Biochemist: This site on an Actinomycetes acyl carrier protein mixes acidic side chains with small, greasy patches on helices and loops. How does a nanobody cover the greasy parts without stranding a charge away from water?

The target sequence is: MTTEGIIEILTDMGVATDDIDDSSSMRETLGLDSTEMVELRLEIKEKYGVVLDFAAQPDFTVGELAALVSSGHTVRAE

The starting nanobody is: EVQLVESGGGLVQAGGSLRLSCVASGISLEDEVLAWYRQPPGNERDWVAVIYDTDIYYADSVKGRFTVSRDNAKNTLYLQMNSLEPEDTATYYCWDLIIIIWGQGTLVTVSS

Predicted starting complex, target first:
Amino acid sequence: MTTEGIIEILTDMGVATDDIDDSSSMRETLGLDSTEMVELRLEIKEKYGVVLDFAAQPDFTVGELAALVSSGHTVRAE
Amino acid sequence: EVQLVESGGGLVQAGGSLRLSCVASGISLEDEVLAWYRQPPGNERDWVAVIYDTDIYYADSVKGRFTVSRDNAKNTLYLQMNSLEPEDTATYYCWDLIIIIWGQGTLVTVSS
């Protein structure tokens, strides 16, 4: 699994992806609002079965999302 | 109790090297998604790198200078930092992205 799948989801959501690299974060760098973050969570769950927990960690980089998707683990706070 | 403890920070001159360690207890690191973050004094937390298994991603600012590795027998995550610059001055944190925990950090100061 690579970062290409994450970038594809972002592009399909209408996010500008011309300048995305592995360090681009969803909120800080790309500026996704709360509605877009919910959409992103649902798309990643739909496509890869990985559940993100934005209450526990409110922002992720492209590289982090790629690693989480590769792991297949559900992210959750303990 | 799960804990991550960073160590290896210190004062180093620009161009120098340091190796940071992150020792885990209460959890095996082998199948975790692990990250290094850093927080420069008075600034926001910056992402440095992430590792899962053999997949490693780095921030462009550290590529070619920093290397992440893991020793599963010692349950330890490493960050080898070479060619250090004053801009690398920060408290460095080890982070588990599956259970969302992090250590107390280790301070790295790079003098010019």

Structural biologist: All structures and binding effects here are a prediction model's presumably sensible estimates, not measurements. Numbering runs sequentially along each chain, not by an antibody scheme. Initially, binder V33, V50, Y52 and Y57 line the target helix spanning G63 to S71. Binder Y37, W47 and L97 surround target E64, while the CDR3 loop reaches target Q57, H73 and R76.

Biochemist: What comes of swapping the binder's Y to E at position 52 and Y to P at position 57?

Structural biologist: The variant ranks far lower, with no reliable placement. In the parent, these tyrosines cover target T3 and the helix face. Adding charge and constraining the backbone could each disrupt that fit.

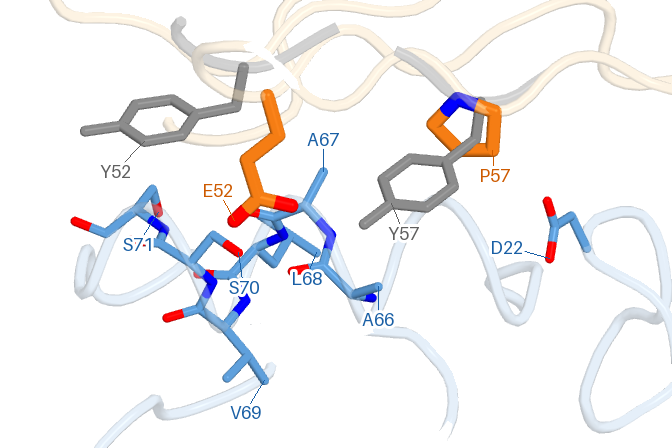
Y to E at position 52 and Y to P at position 57 are overlaid on the parent's pose, old side chains gray and new orange, with target A66, A67 and S70 blue. Dashes in these pictures mark polar contacts in a single prediction; the text counts only contacts that most of the models share.

Biochemist: And V to T at position 50, Y to H at position 52, Y to D at position 58 and W to Y at position 95?

Structural biologist: That is a much poorer predicted binder. Binder T50 only grazes target E64 and A67, where valine sits snugly, and H52 keeps just target S71. Binder Y95 preserves the hydrogen bond to target Q57 and D58 stays peripheral, so looser helix packing seems the likelier cause.

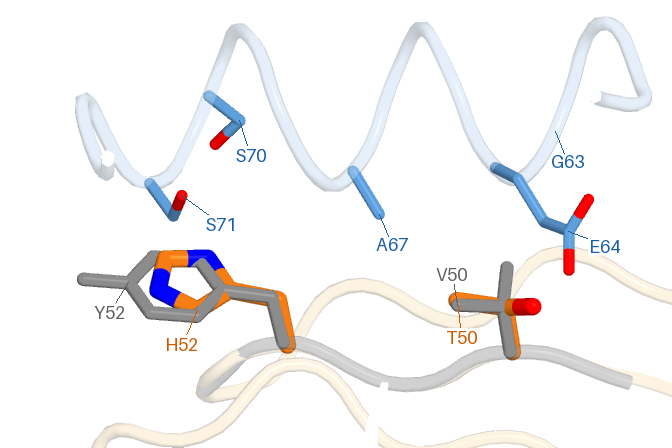
Y to H at position 52 and V to T at position 50 appear with target E64, A67 and S71.

Biochemist: What about Y to F at position 52, Y to V at position 57, L to R at position 97 and I to V at position 98?

Structural biologist: It underperforms badly in silico and finds no dependable pose. Arginine near target E64 looks attractive, but a buried charge needs precise partners. Any of these swaps could be responsible.

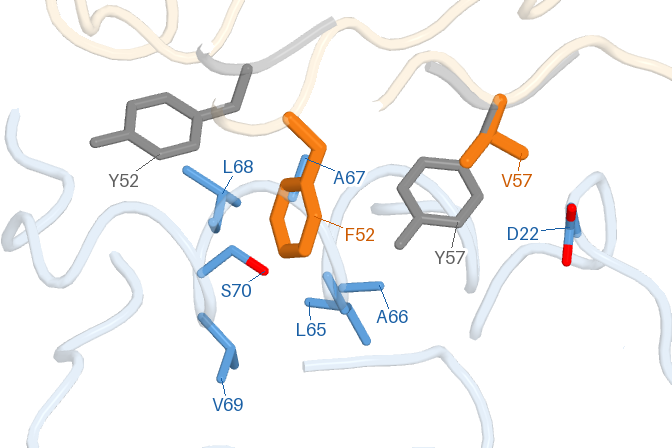
Y to V at position 57 and Y to F at position 52 are overlaid on the parent's pose near target A66, A67 and S70.

Biochemist: How about D to E at position 31, A to S at position 35, Y to D at position 58 and I to N at position 100?

Structural biologist: This ranks higher and becomes the parent. Binder S35 hydrogen-bonds to target E64, which alanine hardly reaches, and binder W95 and L97 gain packing on target E64 and L68, respectively. However, binder E31 loses the hydrogen bonds to target H73, N100 gives up target Q57 and V75, and D58 remains marginal. Satisfying the carboxylate may outweigh those losses, though no swap is isolated.

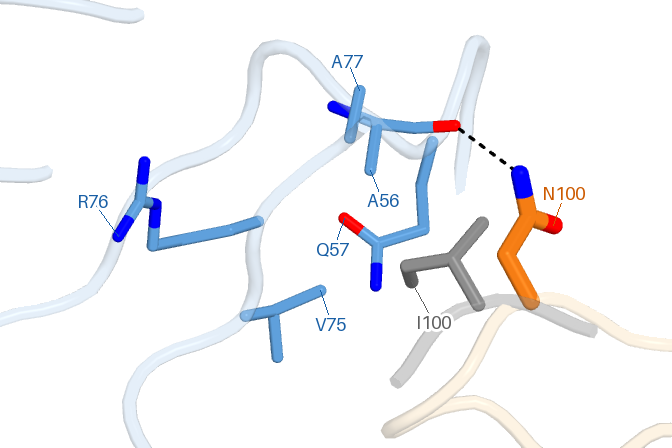
I to N at position 100 appears with target A56, Q57 and V75.

Biochemist: What follows from S to E at position 35 and L to V at position 97?

Structural biologist: They are predicted to diminish binding sharply, leaving no trustworthy pose. Glutamate probably repels target E64, and valine may fall short of target L68.

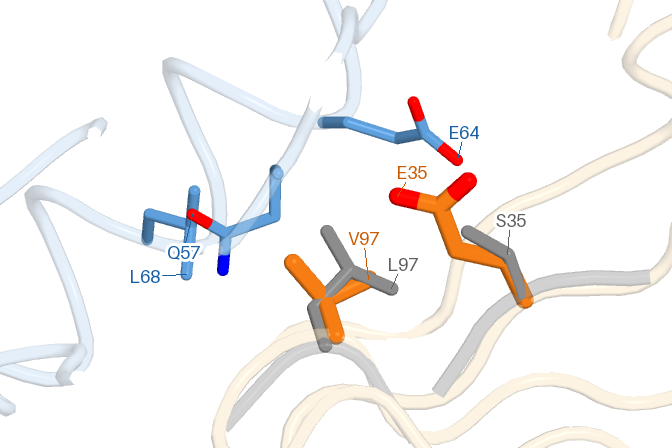
L to V at position 97 and S to E at position 35 are overlaid on the parent's pose near target E64 and L68.

Biochemist: And V to D at position 50 with L to G at position 97?

Structural biologist: The pair ranks far lower, without a settled pose. Both original side chains lie against target E64, so this plausibly puts like charges together while stripping away nonpolar cover.

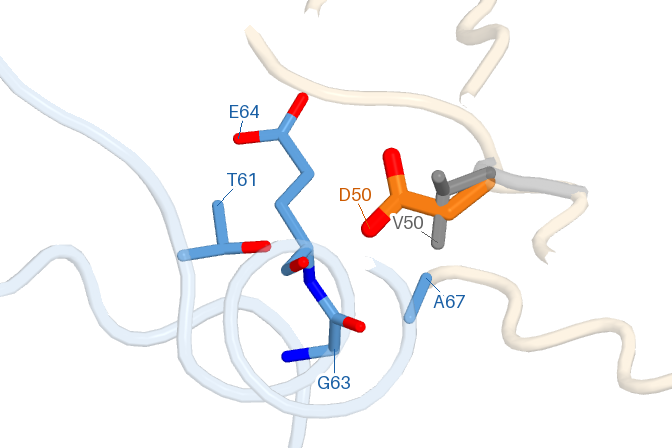
V to D at position 50 is overlaid on the parent's pose near target E64 and A67.

Biochemist: What of E to Q at position 31, V to A at position 33, D to E at position 55 and L to Y at position 97?

Structural biologist: Together they are predicted to be very harmful. Binder Y97 hydrogen-bonds to target E64 and E55 meets target S70, but Q31 has no stable contact and A33 loses valine's packing on target A67 and L68. Binder S35 also loses its bond to target E64, suggesting that tyrosine displaces existing partners.

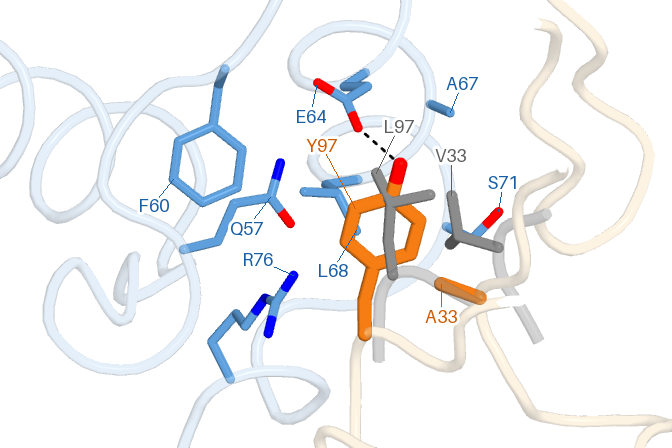
L to Y at position 97 and V to A at position 33 appear with target F60, E64 and L68.

Biochemist: And E to L at position 31 with L to F at position 97?

Structural biologist: It is a poorer predicted binder. Binder L31 makes a backbone hydrogen bond to target H73 and F97 adds target F60, yet neighbors lose packing on target A67, S70 and T3. The ring may shift the binder along the helix.

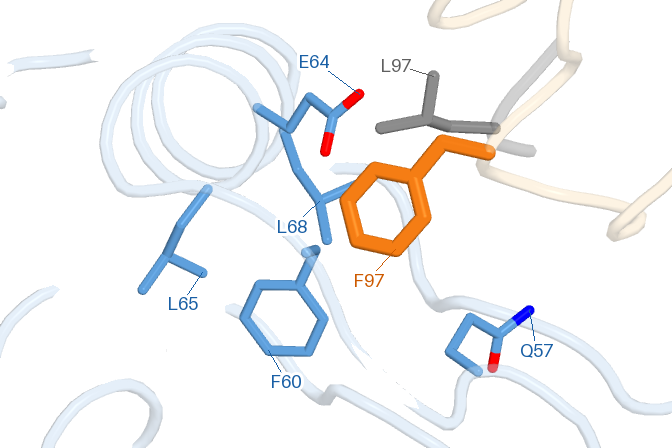
L to F at position 97 appears with target F60, E64 and L68.

Biochemist: How do S to Q at position 35, V to A at position 50, L to P at position 97 and I to L at position 98 fare?

Structural biologist: They rank far lower, and the placement is uncertain. The first three all reshape the surroundings of target E64, so little can be concluded about binder L98.

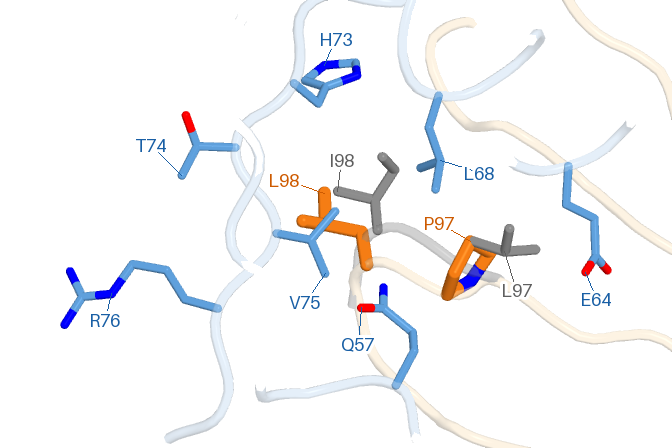
L to P at position 97 and I to L at position 98 are overlaid on the parent's pose near target E64, L68 and H73.

Biochemist: What about Y to F at position 52 and N to P at position 100?

Structural biologist: The variant underperforms in silico. Binder F52 keeps target S70 and S71, and P100 rests against target A56. Binder W95 trades packing on target E64 for a hydrogen bond to target Q57, possibly a poor exchange.

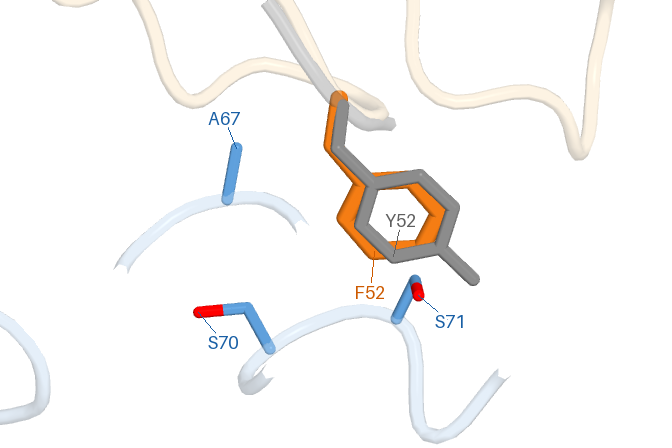
Y to F at position 52 appears with target A67, S70 and S71.

Biochemist: And Y to L at position 57 with I to L at position 98?

Structural biologist: These are predicted to boost binding, and both carry forward in the new parent. Binder L98 keeps target H73, adds V75 and restores a backbone hydrogen bond with target R76 present in the starting design. Moving the branch point away from the backbone may ease that pairing. Binder L57 covers less than tyrosine and loses its hydrogen bond to target M1, but nestles against target M1 and G63. Either swap could supply the gain.

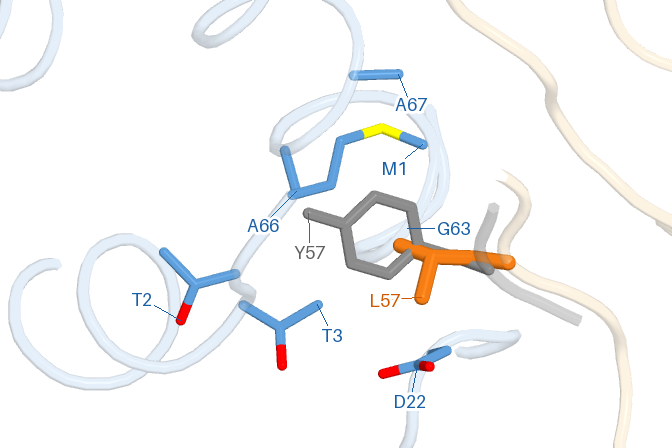
Y to L at position 57 appears with target M1, T3 and G63.

Biochemist: What happens with S to G at position 35 and Y to F at position 52?

Structural biologist: That ranks far lower, with no convincing pose. Both swaps remove a hydroxyl. Phenylalanine keeps its contacts in an earlier variant, so suspicion falls more on glycine, which cannot replace serine's bond to target E64 and may loosen the backbone.

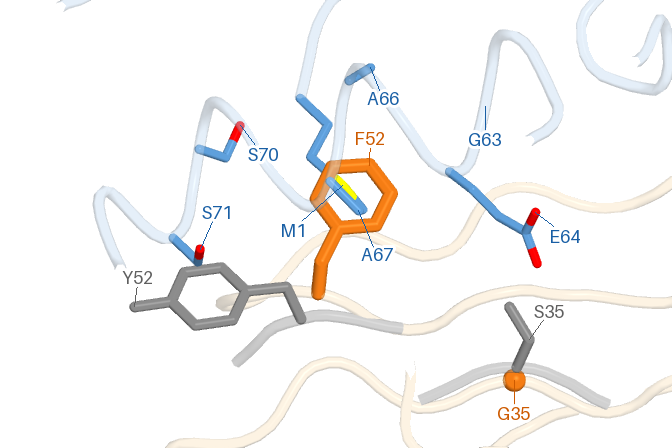
Y to F at position 52 and S to G at position 35 are overlaid on the parent's pose near target E64, S70 and S71.

Biochemist: And E to N at position 31, D to M at position 55, L to D at position 97 and L to W at position 98?

Structural biologist: It is a far poorer predicted binder that cannot be placed reliably. The parent's L97 touches target F60, E64 and L68, a greasy, acidic setting that should suit aspartate badly. Tryptophan may also crowd target H73 and V75.

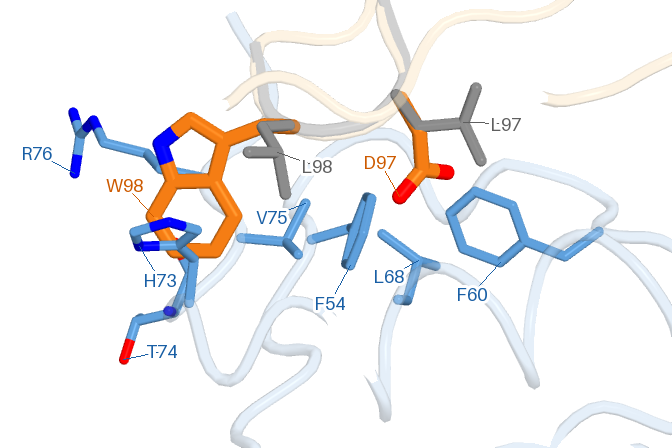
L to D at position 97 and L to W at position 98 are overlaid on the parent's pose near target F60, L68 and H73.

Biochemist: What about Y to S at position 52 and W to I at position 95?

Structural biologist: They are predicted to diminish binding greatly. Binder S52 merely brushes the helix, and I95 loses tryptophan's contacts with target P58, F60 and E64. New hydrogen bonds elsewhere, to target S70 and A56, apparently cannot replace broad aromatic surfaces.

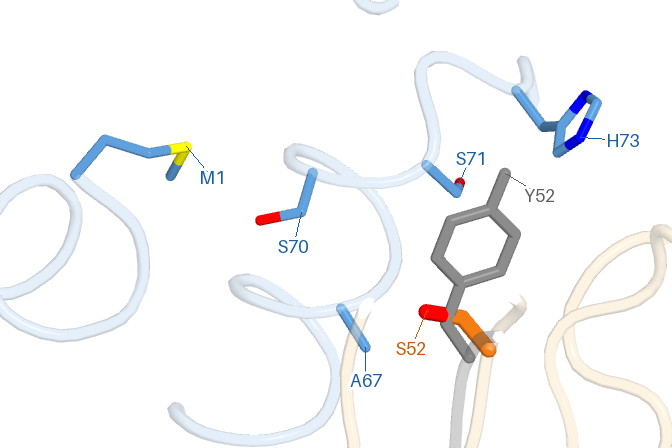
Y to S at position 52 appears with target A67, S70 and S71.

Biochemist: And D to S at position 55 with N to K at position 100?

Structural biologist: The variant ranks much lower. Local contacts do not explain it, since binder S55 retains target M1 and K100 leans on target A56. The cost may be indirect: binder W95 again bonds to target Q57, abandoning target P58, F60 and E64.

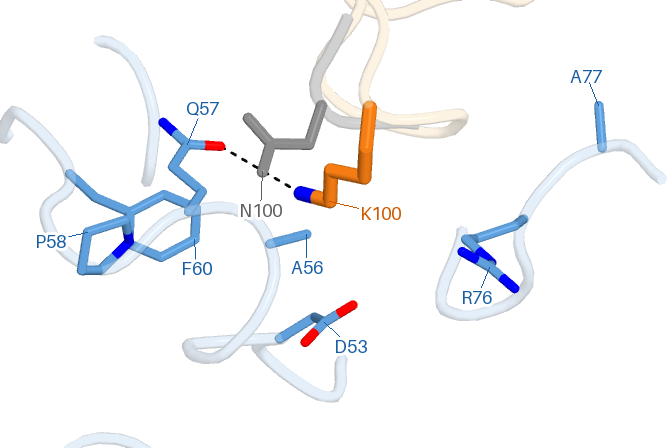
N to K at position 100 appears with target A56, Q57 and P58.

Biochemist: How about S to R at position 35, D to G at position 55, L to I at position 97 and L to M at position 98?

Structural biologist: It underperforms severely in silico, with no clear pose. Arginine complements target E64 in charge but probably overfills serine's space, and replacing both leucines may disturb packing on target L68 and V75.

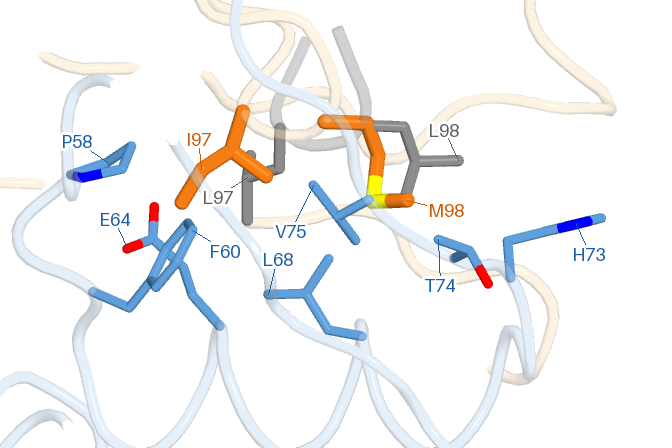
L to M at position 98 and L to I at position 97 are overlaid on the parent's pose near target F60, L68 and V75.

Biochemist: What do L to G at position 97 and L to V at position 98 do?

Structural biologist: They are predicted to be strongly harmful. Binder G97 loses target E64 and L68 and scarcely reaches F60. Binder V98 keeps target H73 but loses V75 and the backbone bond to R76. The leucines' reach seems to matter.

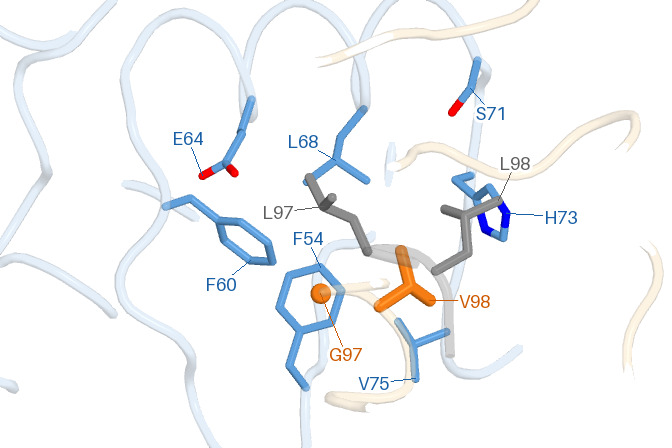
L to V at position 98 and L to G at position 97 appear with target F60, L68 and H73.

Biochemist: And S to A at position 35, Y to W at position 52, I to A at position 99 and N to K at position 100?

Structural biologist: This ranks far lower and lacks a credible pose. Binder A35 cannot bond to target E64 as serine does, but the starting design docks with it, so tryptophan's bulk or the CDR3 swaps probably contribute.

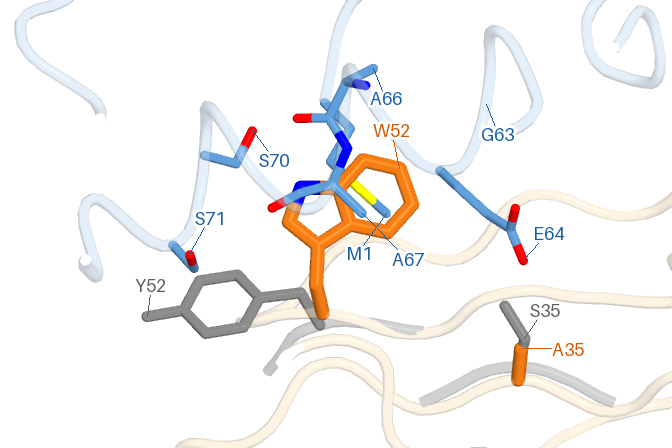
Y to W at position 52 and S to A at position 35 are overlaid on the parent's pose near target E64, S70 and S71.

Biochemist: What about E to D at position 31, S to W at position 35, Y to F at position 52 and D to T at position 55?

Structural biologist: It is a much poorer predicted binder, with its placement unresolved. Tryptophan likely cannot fit where serine meets target E64, although the other swaps may share the blame.

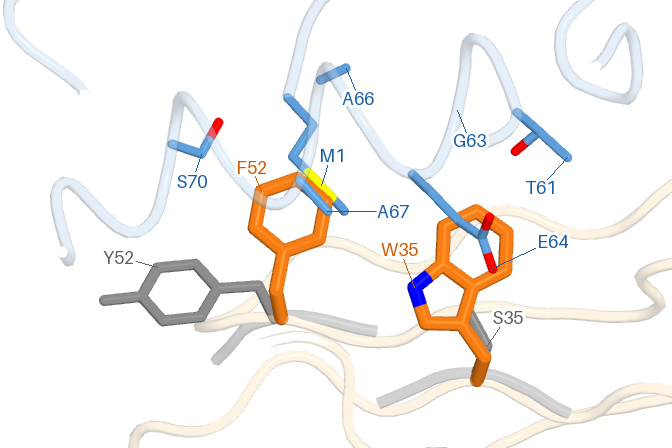
Y to F at position 52 and S to W at position 35 are overlaid on the parent's pose near target E64, A67 and S70.

Biochemist: Which design ranks highest overall?

Structural biologist: The current parent, which carries E31, S35, L57, D58, L98 and N100. It ranks far above the start, and its interface is confidently predicted.

Its sequence is: EVQLVESGGGLVQAGGSLRLSCVASGISLEEEVLSWYRQPPGNERDWVAVIYDTDILDADSVKGRFTVSRDNAKNTLYLQMNSLEPEDTATYYCWDLLINIWGQGTLVTVSS

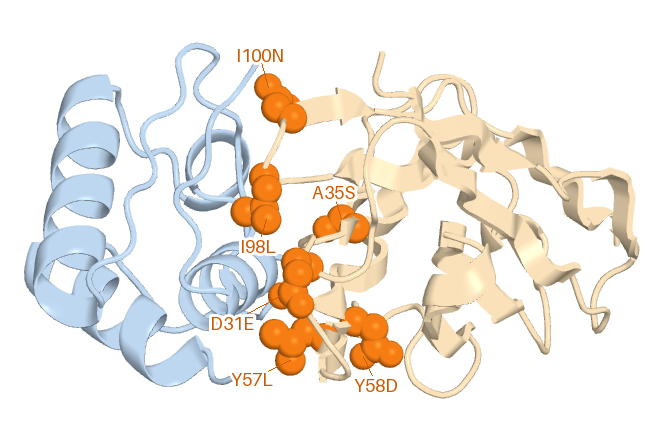
The final complex shows the target pale blue and the binder pale orange, with side chains that differ from the start as orange spheres.

Biochemist: So what does this target want from a binder?

Structural biologist: The predictions favor neutral hydrogen-bond donors for target E64, namely a small S35 alongside Y37, enclosed by binder W47, V50, W95 and L97. Along the helix they favor compact nonpolar side chains at binder positions 33 and 50, with tyrosine at 52. Leucine suits position 57 against target M1, position 97 against target F60 and L68, and position 98 against target H73 and V75, where the backbone pairs with target R76.

They disfavor charge or extra bulk around target E64, shrinking the main packing side chains, and trading binder W95's packing for a hydrogen bond. Because the swaps come in groups, each single-position preference remains an inference.